# Editing a minibinder against a GreA/GreB family elongation factor

The target is a GreA/GreB family elongation factor from Betaproteobacteria.

Target sequence: MLQGAIQVTSFDMDRLFSMIEQLRKNGFPETDNLARLEDELARSEEVPSEQVGADVVTMNSRVLLRDEANGHEMSCTLVFPSDADASANRISVVAPLGTAILGYRVGDVIDWAMPGGVRQYRILKIDYQPEAAGDFHL

Starting binder sequence: QNRLTPEQKEILRIMYEALKDMVRKEPRGSPKARVLSRLILIIYRILRNNIPVSDDFIEALYRAMLELAQ

Predicted complex (target, then binder):
């Protein structure tokens, strides 16, 4: 289990807190996962987009994950809820997996809470990070 | 023109950093972590959006922080 603070860019922090506010204002119920996302953001290390390491999972990053129990790999893109698309492996940041990977680094092991129990996944690599590509608007 | 004064910003920034240090010492998911996170969010928004708040409001936030530090 990771004990450290995640890294979040200032640009992502603003958008994520605004998203949480809008969800509450629109009457979406407070879920345990939304509370966990808010708590992770509150404890996060905020960094300028230009200074975030290329190994950090940021919003709109495409990441490769490996199930540590069986070695199966999966690729996903971490997105805001309006951009989610399960058929394209675009995972909402407010979904359990999205919350689990935000701000972690290549090599980190995260816990994904599934109906059959908690599974451990390793972040193997980031195939696309907007900040590393100079896409500071994403 | 209603903005935070430089003095109010400095106090809020110091409180923000102290609250973040406190929450990082808490177990994830604890009730205290939840309260700290809500205070952090409130202060983050005030600073980021330059929301005008009274000195009385800032003092109330400070007292809440001190109670949580015990």
């Amino acid at each position: 289990m990771l004990q450290g603070a995640i890294q979040v860019t200032s640009f992502d922090m603003d958008r994520l807190f605004s998203m949480i506010e809008q969800l509450r204002k629109n009457g979406f119920p407070e879920t345990d996962n939304l509370a966990r996302l808010e708590d992770e953001l509150a404890r996060s290390e905020e960094v300028p987009s230009e200074q975030v390491g290329a190994d950090v999972v940021t919003m709109n990053s495409r990441v490769l994950l490996r199930d540590e129990a069986n070695g199966h790999e999966m690729s996903c893109t971490l997105v805001f809820p309006s951009d989610a698309d399960a058929s394209a492996n675009r995972i909402s940041v407010v979904a359990p997996l999205g919350t689990a990977i935000l701000g972690y680094r290549v090599g980190d092991v995260i816990d994904w809470a599934m109906p059959g129990g908690v599974r451990q996944y390793r972040i193997l690599k980031i195939d696309y990070q907007p900040e590393a590509a100079g896409d500071f608007h994403l | 023109q209603n903005r935070l004064t430089p003095e109010q910003k400095e106090i809020l920034r110091i409180m923000y950093e102290a609250l973040k240090d406190m929450v990082r010492k808490e177990p994830r998911g604890s009730p205290k972590a939840r309260v700290l996170s809500r205070l952090i969010l409130i202060i983050y928004r005030i600073l980021r959006n330059n929301i005008p708040v009274s000195d009385d409001f800032i003092e109330a936030l400070y007292r809440a922080m001190l109670e949580l530090a015990q």

All structures and changes in binding described here come from prediction, not measurement.

1. What does I40S/Y44K do to the starting binder? Predicted affinity is lower, so the start remains the best design so far. In the binder's second helix, I40 rests against target A42, which serine hardly reaches. Binder Y44 lies on target M13 and F17 and hydrogen-bonds to D14; lysine keeps only the F17 contact and adds a salt bridge to target E46. The new charge pair apparently cannot repay the lost contacts.

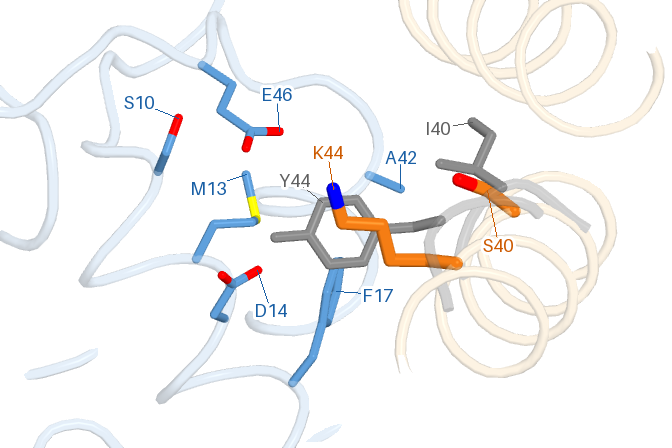
Y44K and I40S near target M13, D14, F17, A42 and E46, with old side chains in gray, new ones in orange and target residues in blue. In every panel, a dashed line is a polar contact in that particular model; the text counts only contacts that most of the models share.

2. How does V23W/R24Q/Y44E/R45Y fare? It is strongly disfavored by the calculation. Originally, V23 and R24 in the binder's first helix hold target R43, binder Y44 bonds to target D14, and binder R45 pairs with target E21. The variant cannot be placed reliably, so its contacts are unknown, though a glutamate near target D14 could be repelled.

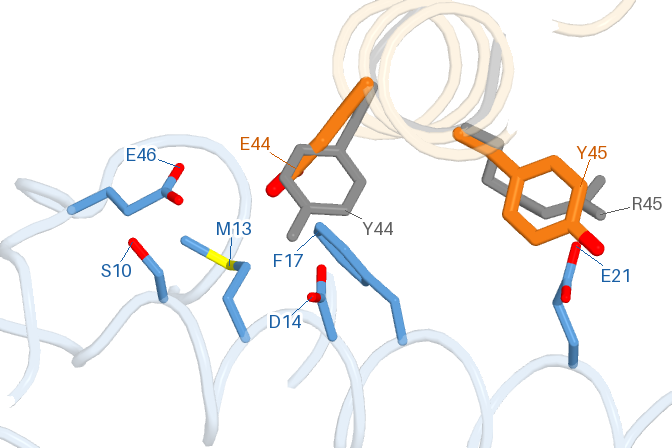
Y44E and R45Y, with the variant laid onto the earlier design's pose, near target M13, D14, F17 and E21.

3. What follows from R28K/S37M? The pair is expected to reduce affinity. From the loop between the binder's first two helices, R28 forms a salt bridge with target E40 and hydrogen-bonds to the backbone of target Q3 and G4. Lysine keeps the bridge but not those bonds. In the second helix, methionine gives up S37's hydrogen bond to target D39 while adding contact with target A42. The binder also shifts, so the cause is hard to isolate.

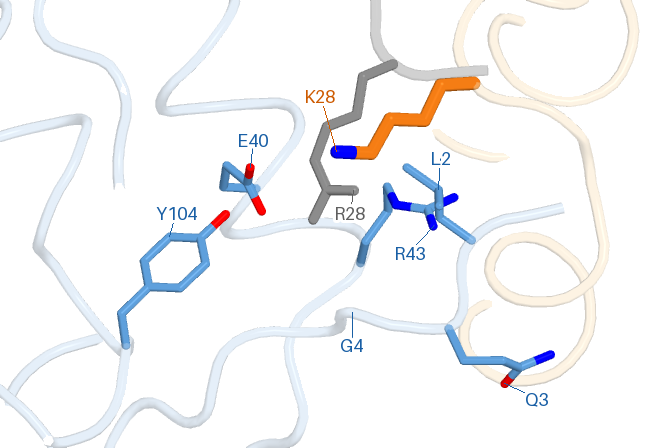
R28K beside target Q3, G4, E40 and R43.

4. Where does K20Y/R24D/I40F/R48H land? It comes out far behind in the prediction, with no dependable bound arrangement. The edits remove binder K20 and R24, which hydrogen-bond to the target backbone from A42 to S44, and binder R48, which pairs with target D14. They also enlarge the residue facing target A42. Lost bonds or crowding could each contribute.

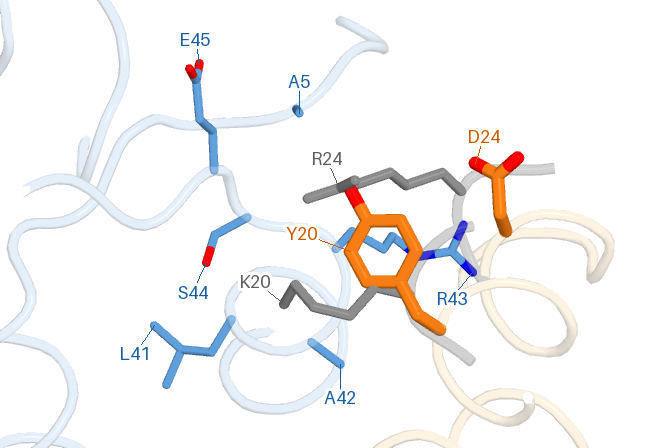
K20Y and R24D beside target A42, R43 and S44.

5. Does Y16A/K20R raise or lower predicted affinity? It lowers it. In the binder's first helix, Y16 only grazes target E46, and alanine has no lasting contact. Arginine preserves K20's bonds to the backbone of target A42 and S44. These small local changes do not readily explain the result, although binder R34 also loses contacts with target E30 and D39.

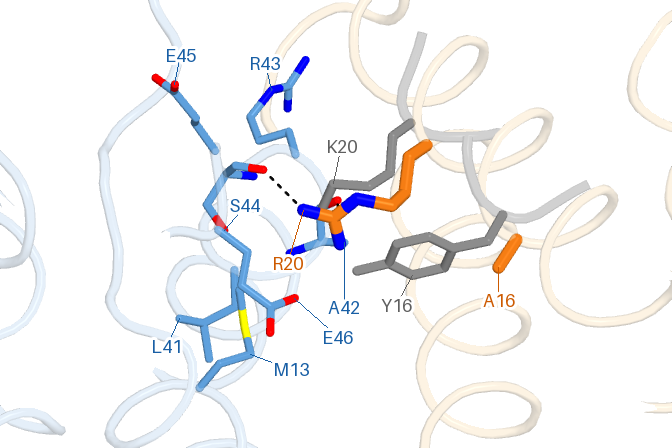
K20R and Y16A near target A42, S44 and E46.

6. What happens with K25A/I40V? The variant is favored by the calculation and becomes the best design so far, so both edits carry forward. Binder position 25 has no stable target contact before or after. Valine, a carbon smaller than isoleucine, still meets target A42, and binder K20 now settles against that residue too. A compact nonpolar side chain may fit well here, but neither edit is tested alone.

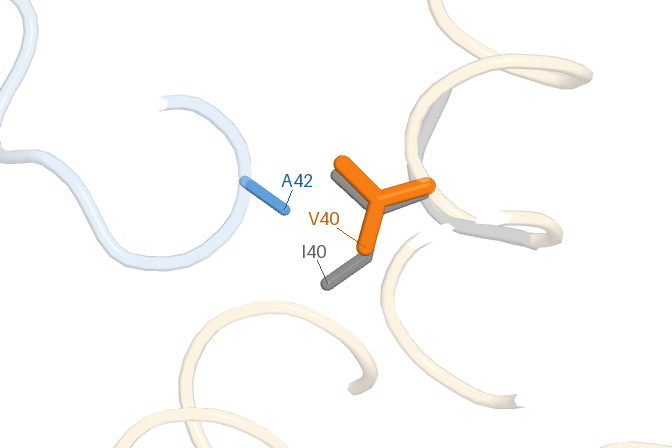
I40V beside target A42.

7. How does Y16H/R24E compare with this new design? Predicted affinity is much lower. Binder R24 lies along target R43 and hydrogen-bonds to the backbone of R43 and S44, whereas glutamate scarcely reaches R43. Histidine loses only Y16's faint touch on target E46. The likelier cause is R24E, since a charged glutamate side chain cannot donate hydrogen bonds to backbone carbonyls.

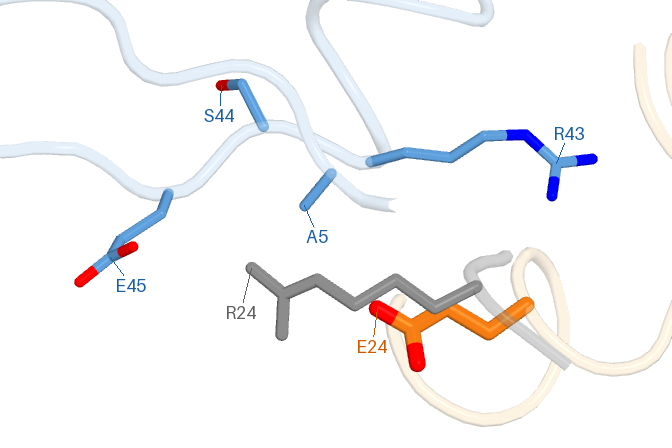
R24E near target A5, R43, S44 and E45.

8. What about E26Q/R28A, both in the binder's loop? The calculation disfavors it. The backbone of binder E26 hydrogen-bonds to target R43, a link missing with glutamine. Alanine gives up R28's salt bridge to target E40 and its bond to the target G4 backbone. Both new residues merely brush target R43, suggesting a loop that has lost its anchor.

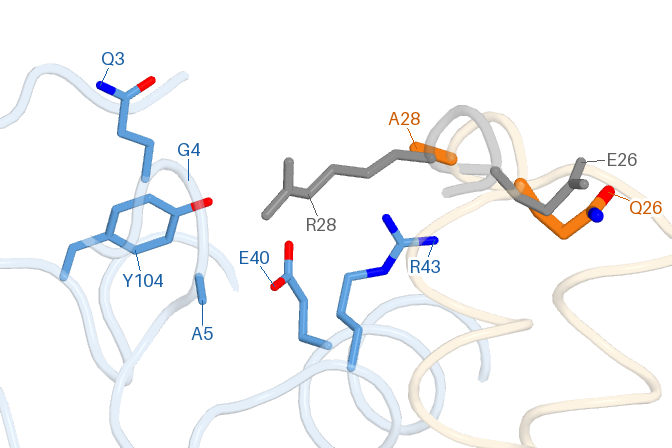
R28A and E26Q near target G4, E40 and R43.

9. Which way does R24F/R48T move the prediction? It is expected to reduce affinity. Phenylalanine finds a surface on target G4 and A5 but cannot reproduce R24's bonds to the target backbone. In the second helix, threonine is short and neutral, and R48's salt bridge to target D14 disappears. Binder R45 takes up a bridge to D14, seemingly without making up the difference.

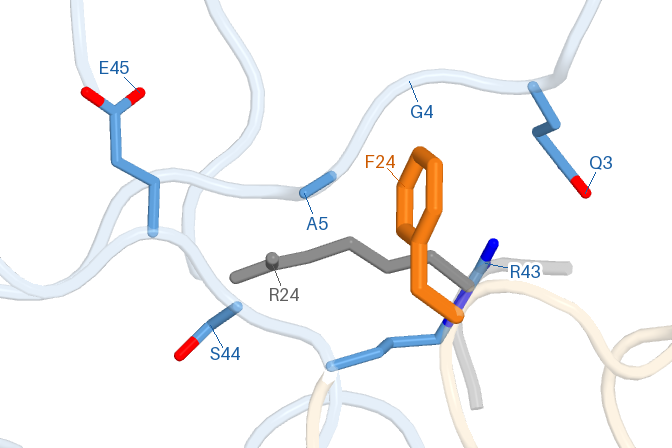
R24F among target G4, A5, R43 and S44.

10. What is the effect of V23K/L41I? This variant falls far behind in the prediction. In the best design so far, binder V23 leans on target R43, and binder L41 sits against target F17 and E38. No trustworthy placement emerges after the edits. Lysine might repel target R43, and isoleucine, which branches closer to the backbone, might fit less well than leucine.

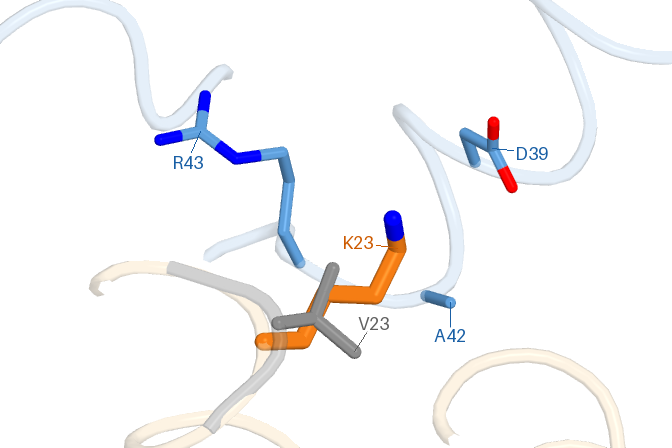
V23K near target D39, A42 and R43.

11. How does the calculation treat R34M/Y44M? It disfavors these second-helix edits. Methionine at 34 stays against target A35 but loses arginine's salt bridges to target E38 and D39. Methionine at 44 still covers target M13 and F17 but loses tyrosine's hydrogen bond to target D14. Nonpolar contact alone seems insufficient on this partly acidic surface.

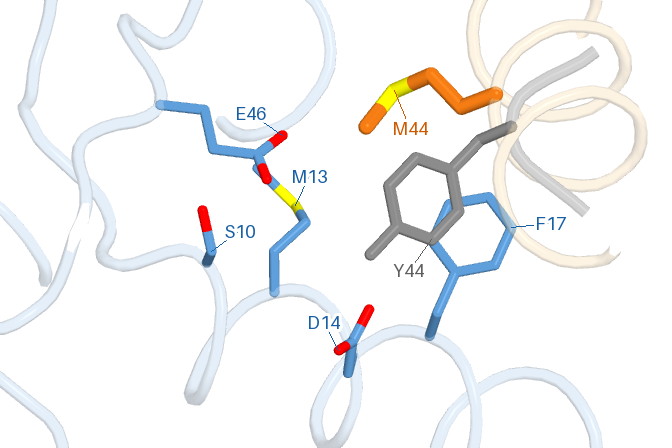
Y44M beside target M13, D14 and F17.

12. What comes of R24P/A25G/Y44A/R45N? A large drop in affinity is expected. Proline removes binder R24's bonds to target R43 and S44, and both it and the neighboring glycine, which makes no target contact, tend to destabilize helices. Alanine retains only target F17 among Y44's partners, while asparagine loses R45's salt bridge to target E21. Lost contacts and a weakened helix may both matter.

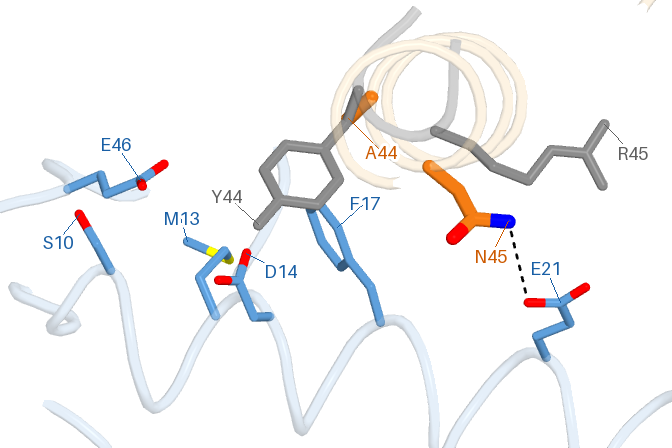
Y44A and R45N near target M13, D14, F17 and E21.

13. Where does E26W/R28S leave predicted affinity? It ends up far lower. With tryptophan, binder position 26 no longer bonds to target R43. Serine only skims target R36, D39 and E40, lacking the reach and charge with which R28 holds target G4 and E40. A new backbone bond from binder G29 to target D39 appears to be little compensation.

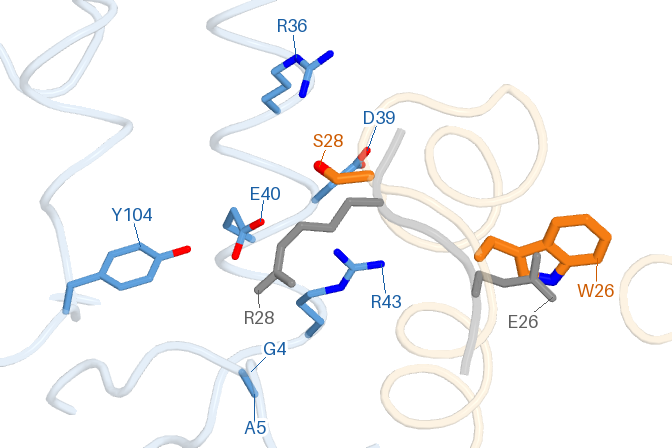
R28S and E26W near target G4, R36, D39, E40 and R43.

14. How does R28K/R38Q/R45M/R48P turn out? The calculation heavily disfavors it and gives no reliable complex. Each replaced binder arginine has acidic partners on the target: R28 has E40, R38 has E30 and E38, R45 has E21, and R48 has D14. Removing so much positive charge plausibly weakens the attraction, and proline may also distort the second helix.

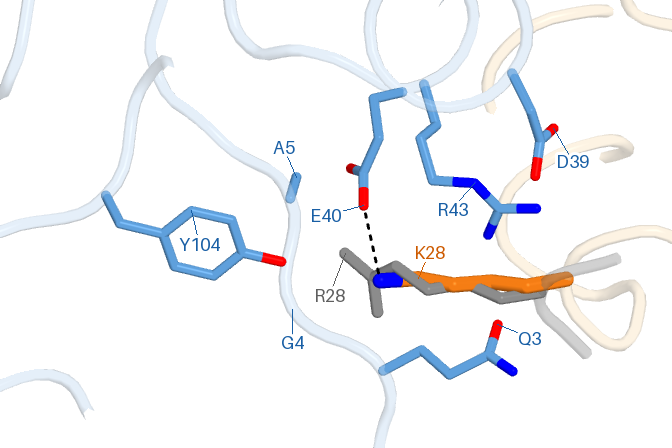
R28K near target G4, D39, E40 and R43.

15. What does R3G/Y44H bring? It is expected to enhance affinity, and both edits pass into the best design so far. Binder position 3 has no persistent target contact in either form. Histidine, like tyrosine, lays a ring against target M13, D14 and F17, and its hydrogen bond goes to the D14 side chain instead of the backbone. Binder Y16 also gains a bond to target E46, and binder V40 reaches target F17. The benefit may lie in these scattered adjustments.

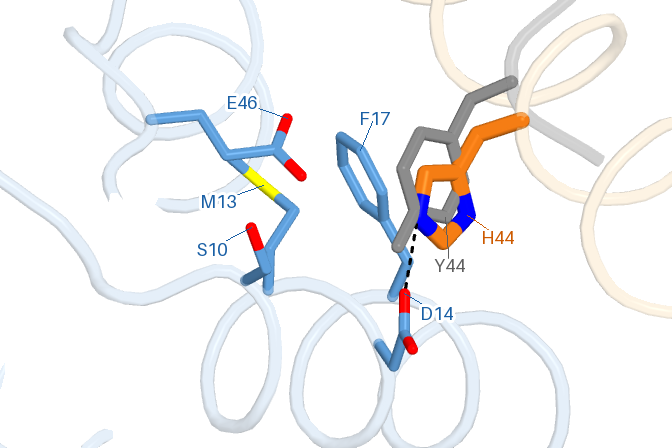
Y44H beside target M13, D14, F17 and E46.

16. How does P27Y/R28Y perform on that background? It trails by a wide margin in the prediction. Binder position 27 stays out of the interface. Tyrosine at 28 touches target E40 and R43 and hydrogen-bonds to E40, but loses arginine's salt bridge and its bond to target G4. The backbones of binder V23, R24 and E26 also release target R43, suggesting that the original loop residues help position this whole stretch.

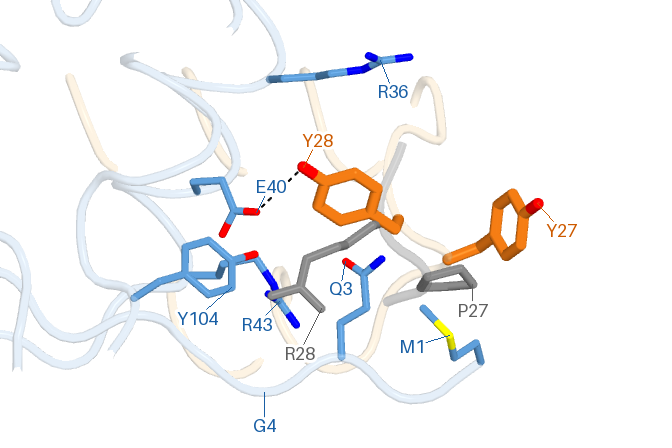
R28Y and P27Y near target Q3, G4, E40 and R43.

17. What results from M15I/K20R/V40I/E59K? Predicted affinity is essentially unchanged, and the edits are not kept. Binder positions 15 and 59 do not engage the target before or after. Arginine maintains K20's bonds to the backbone of target L41, A42 and S44. Isoleucine keeps target A42 but loses target F17, while binder R45 gains contacts with target D14, F17 and S18. Gains and losses may roughly cancel.

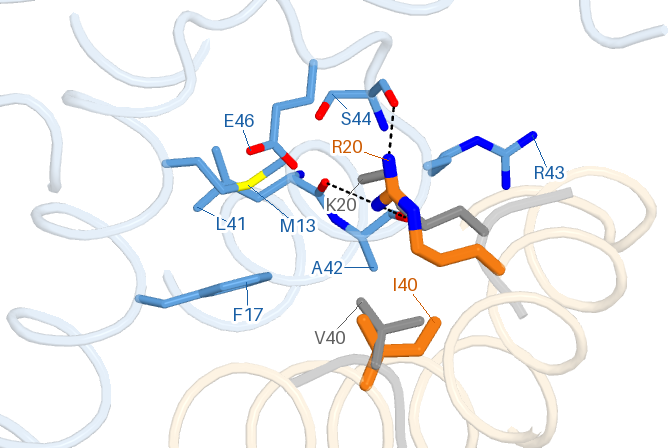
K20R and V40I near target F17, L41, A42 and S44.

18. Does Y16K/A64E come out ahead or behind? It comes out behind in the prediction. Lysine replaces Y16's hydrogen bond to target E46 with a salt bridge, while position 64, in the binder's third helix, remains outside the interface. Binder V23 and E26 lose their backbone bonds to target R43, and binder V40 leaves target F17. Those indirect losses may outweigh the new charge pair.

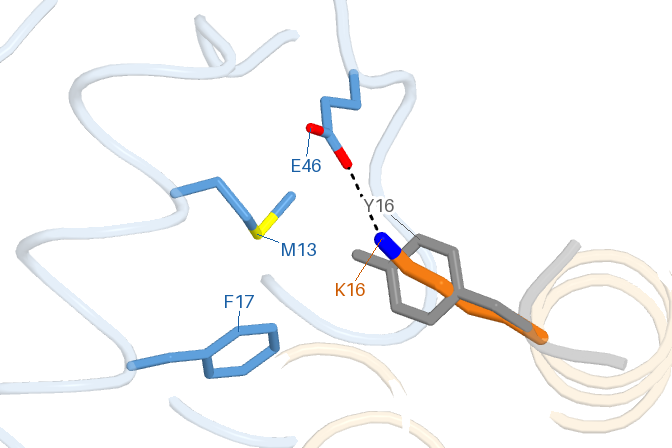
Y16K near target M13, F17 and E46.

19. What does the calculation make of I14A/H44Y/R45L/N49F? Predicted affinity is higher, and all the edits are kept. Tyrosine preserves histidine's contacts with target M13, D14 and F17. Binder R45 touches target E21 without a salt bridge at this stage; leucine keeps that contact and adds target F17. Phenylalanine at 49 just brushes target S18, where asparagine had no contact, and binder position 14 stays uninvolved. Better nonpolar coverage of target F17 is a plausible reason, though no edit is isolated.

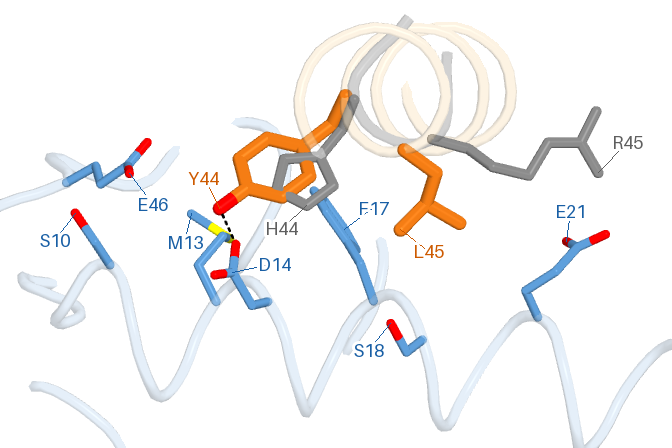
H44Y and R45L near target M13, D14, F17, S18 and E21.

This last variant is the best design overall and comes out far ahead of the start in the prediction, with a confidently modelled interface. It carries R3G/I14A/K25A/I40V/R45L/N49F, with position 44 back to tyrosine.

Final binder sequence: QNGLTPEQKEILRAMYEALKDMVRAEPRGSPKARVLSRLVLIIYLILRFNIPVSDDFIEALYRAMLELAQ

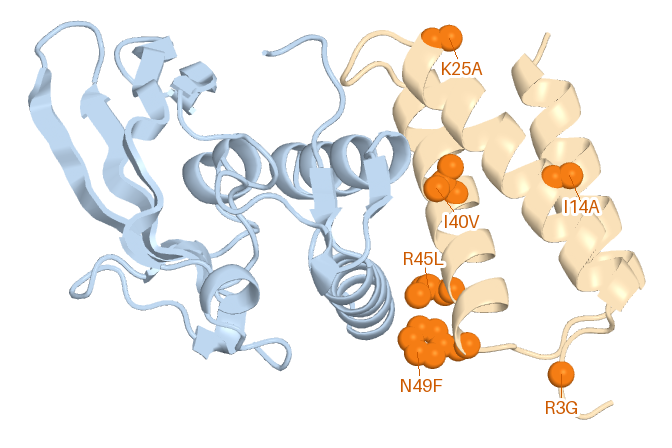
The whole final complex, with the target in pale blue, the binder in pale orange and side chains that differ from the start as orange spheres.

The predictions favor a binder that covers target F17 with nonpolar side chains from its second helix: a compact V40, with L41 and L45. At binder position 44 they favor a ring that can also hydrogen-bond, tyrosine or histidine, spanning target M13, D14 and F17. Around this patch, the favored design meets target acids with polar partners: binder R34 pairs with target D32, R38 with target E30 and E38, and R48 with target D14, while binder S37 bonds to target D39.

Around target R43, the predictions favor a small nonpolar residue at binder position 23 and long, positive hydrogen-bond donors nearby. Binder K20 and R24 hold the target backbone from A42 to S44, and binder R28 links target G4 and E40. Every variant replacing binder R24 or R28 is disfavored, even with lysine at 28. The predictions also argue against acidic residues at binder positions 24 and 44, prolines within the contacting helices, and wholesale removal of positive charge. Because every variant combines edits, these recurring patterns deserve more trust than any claim about a single substitution.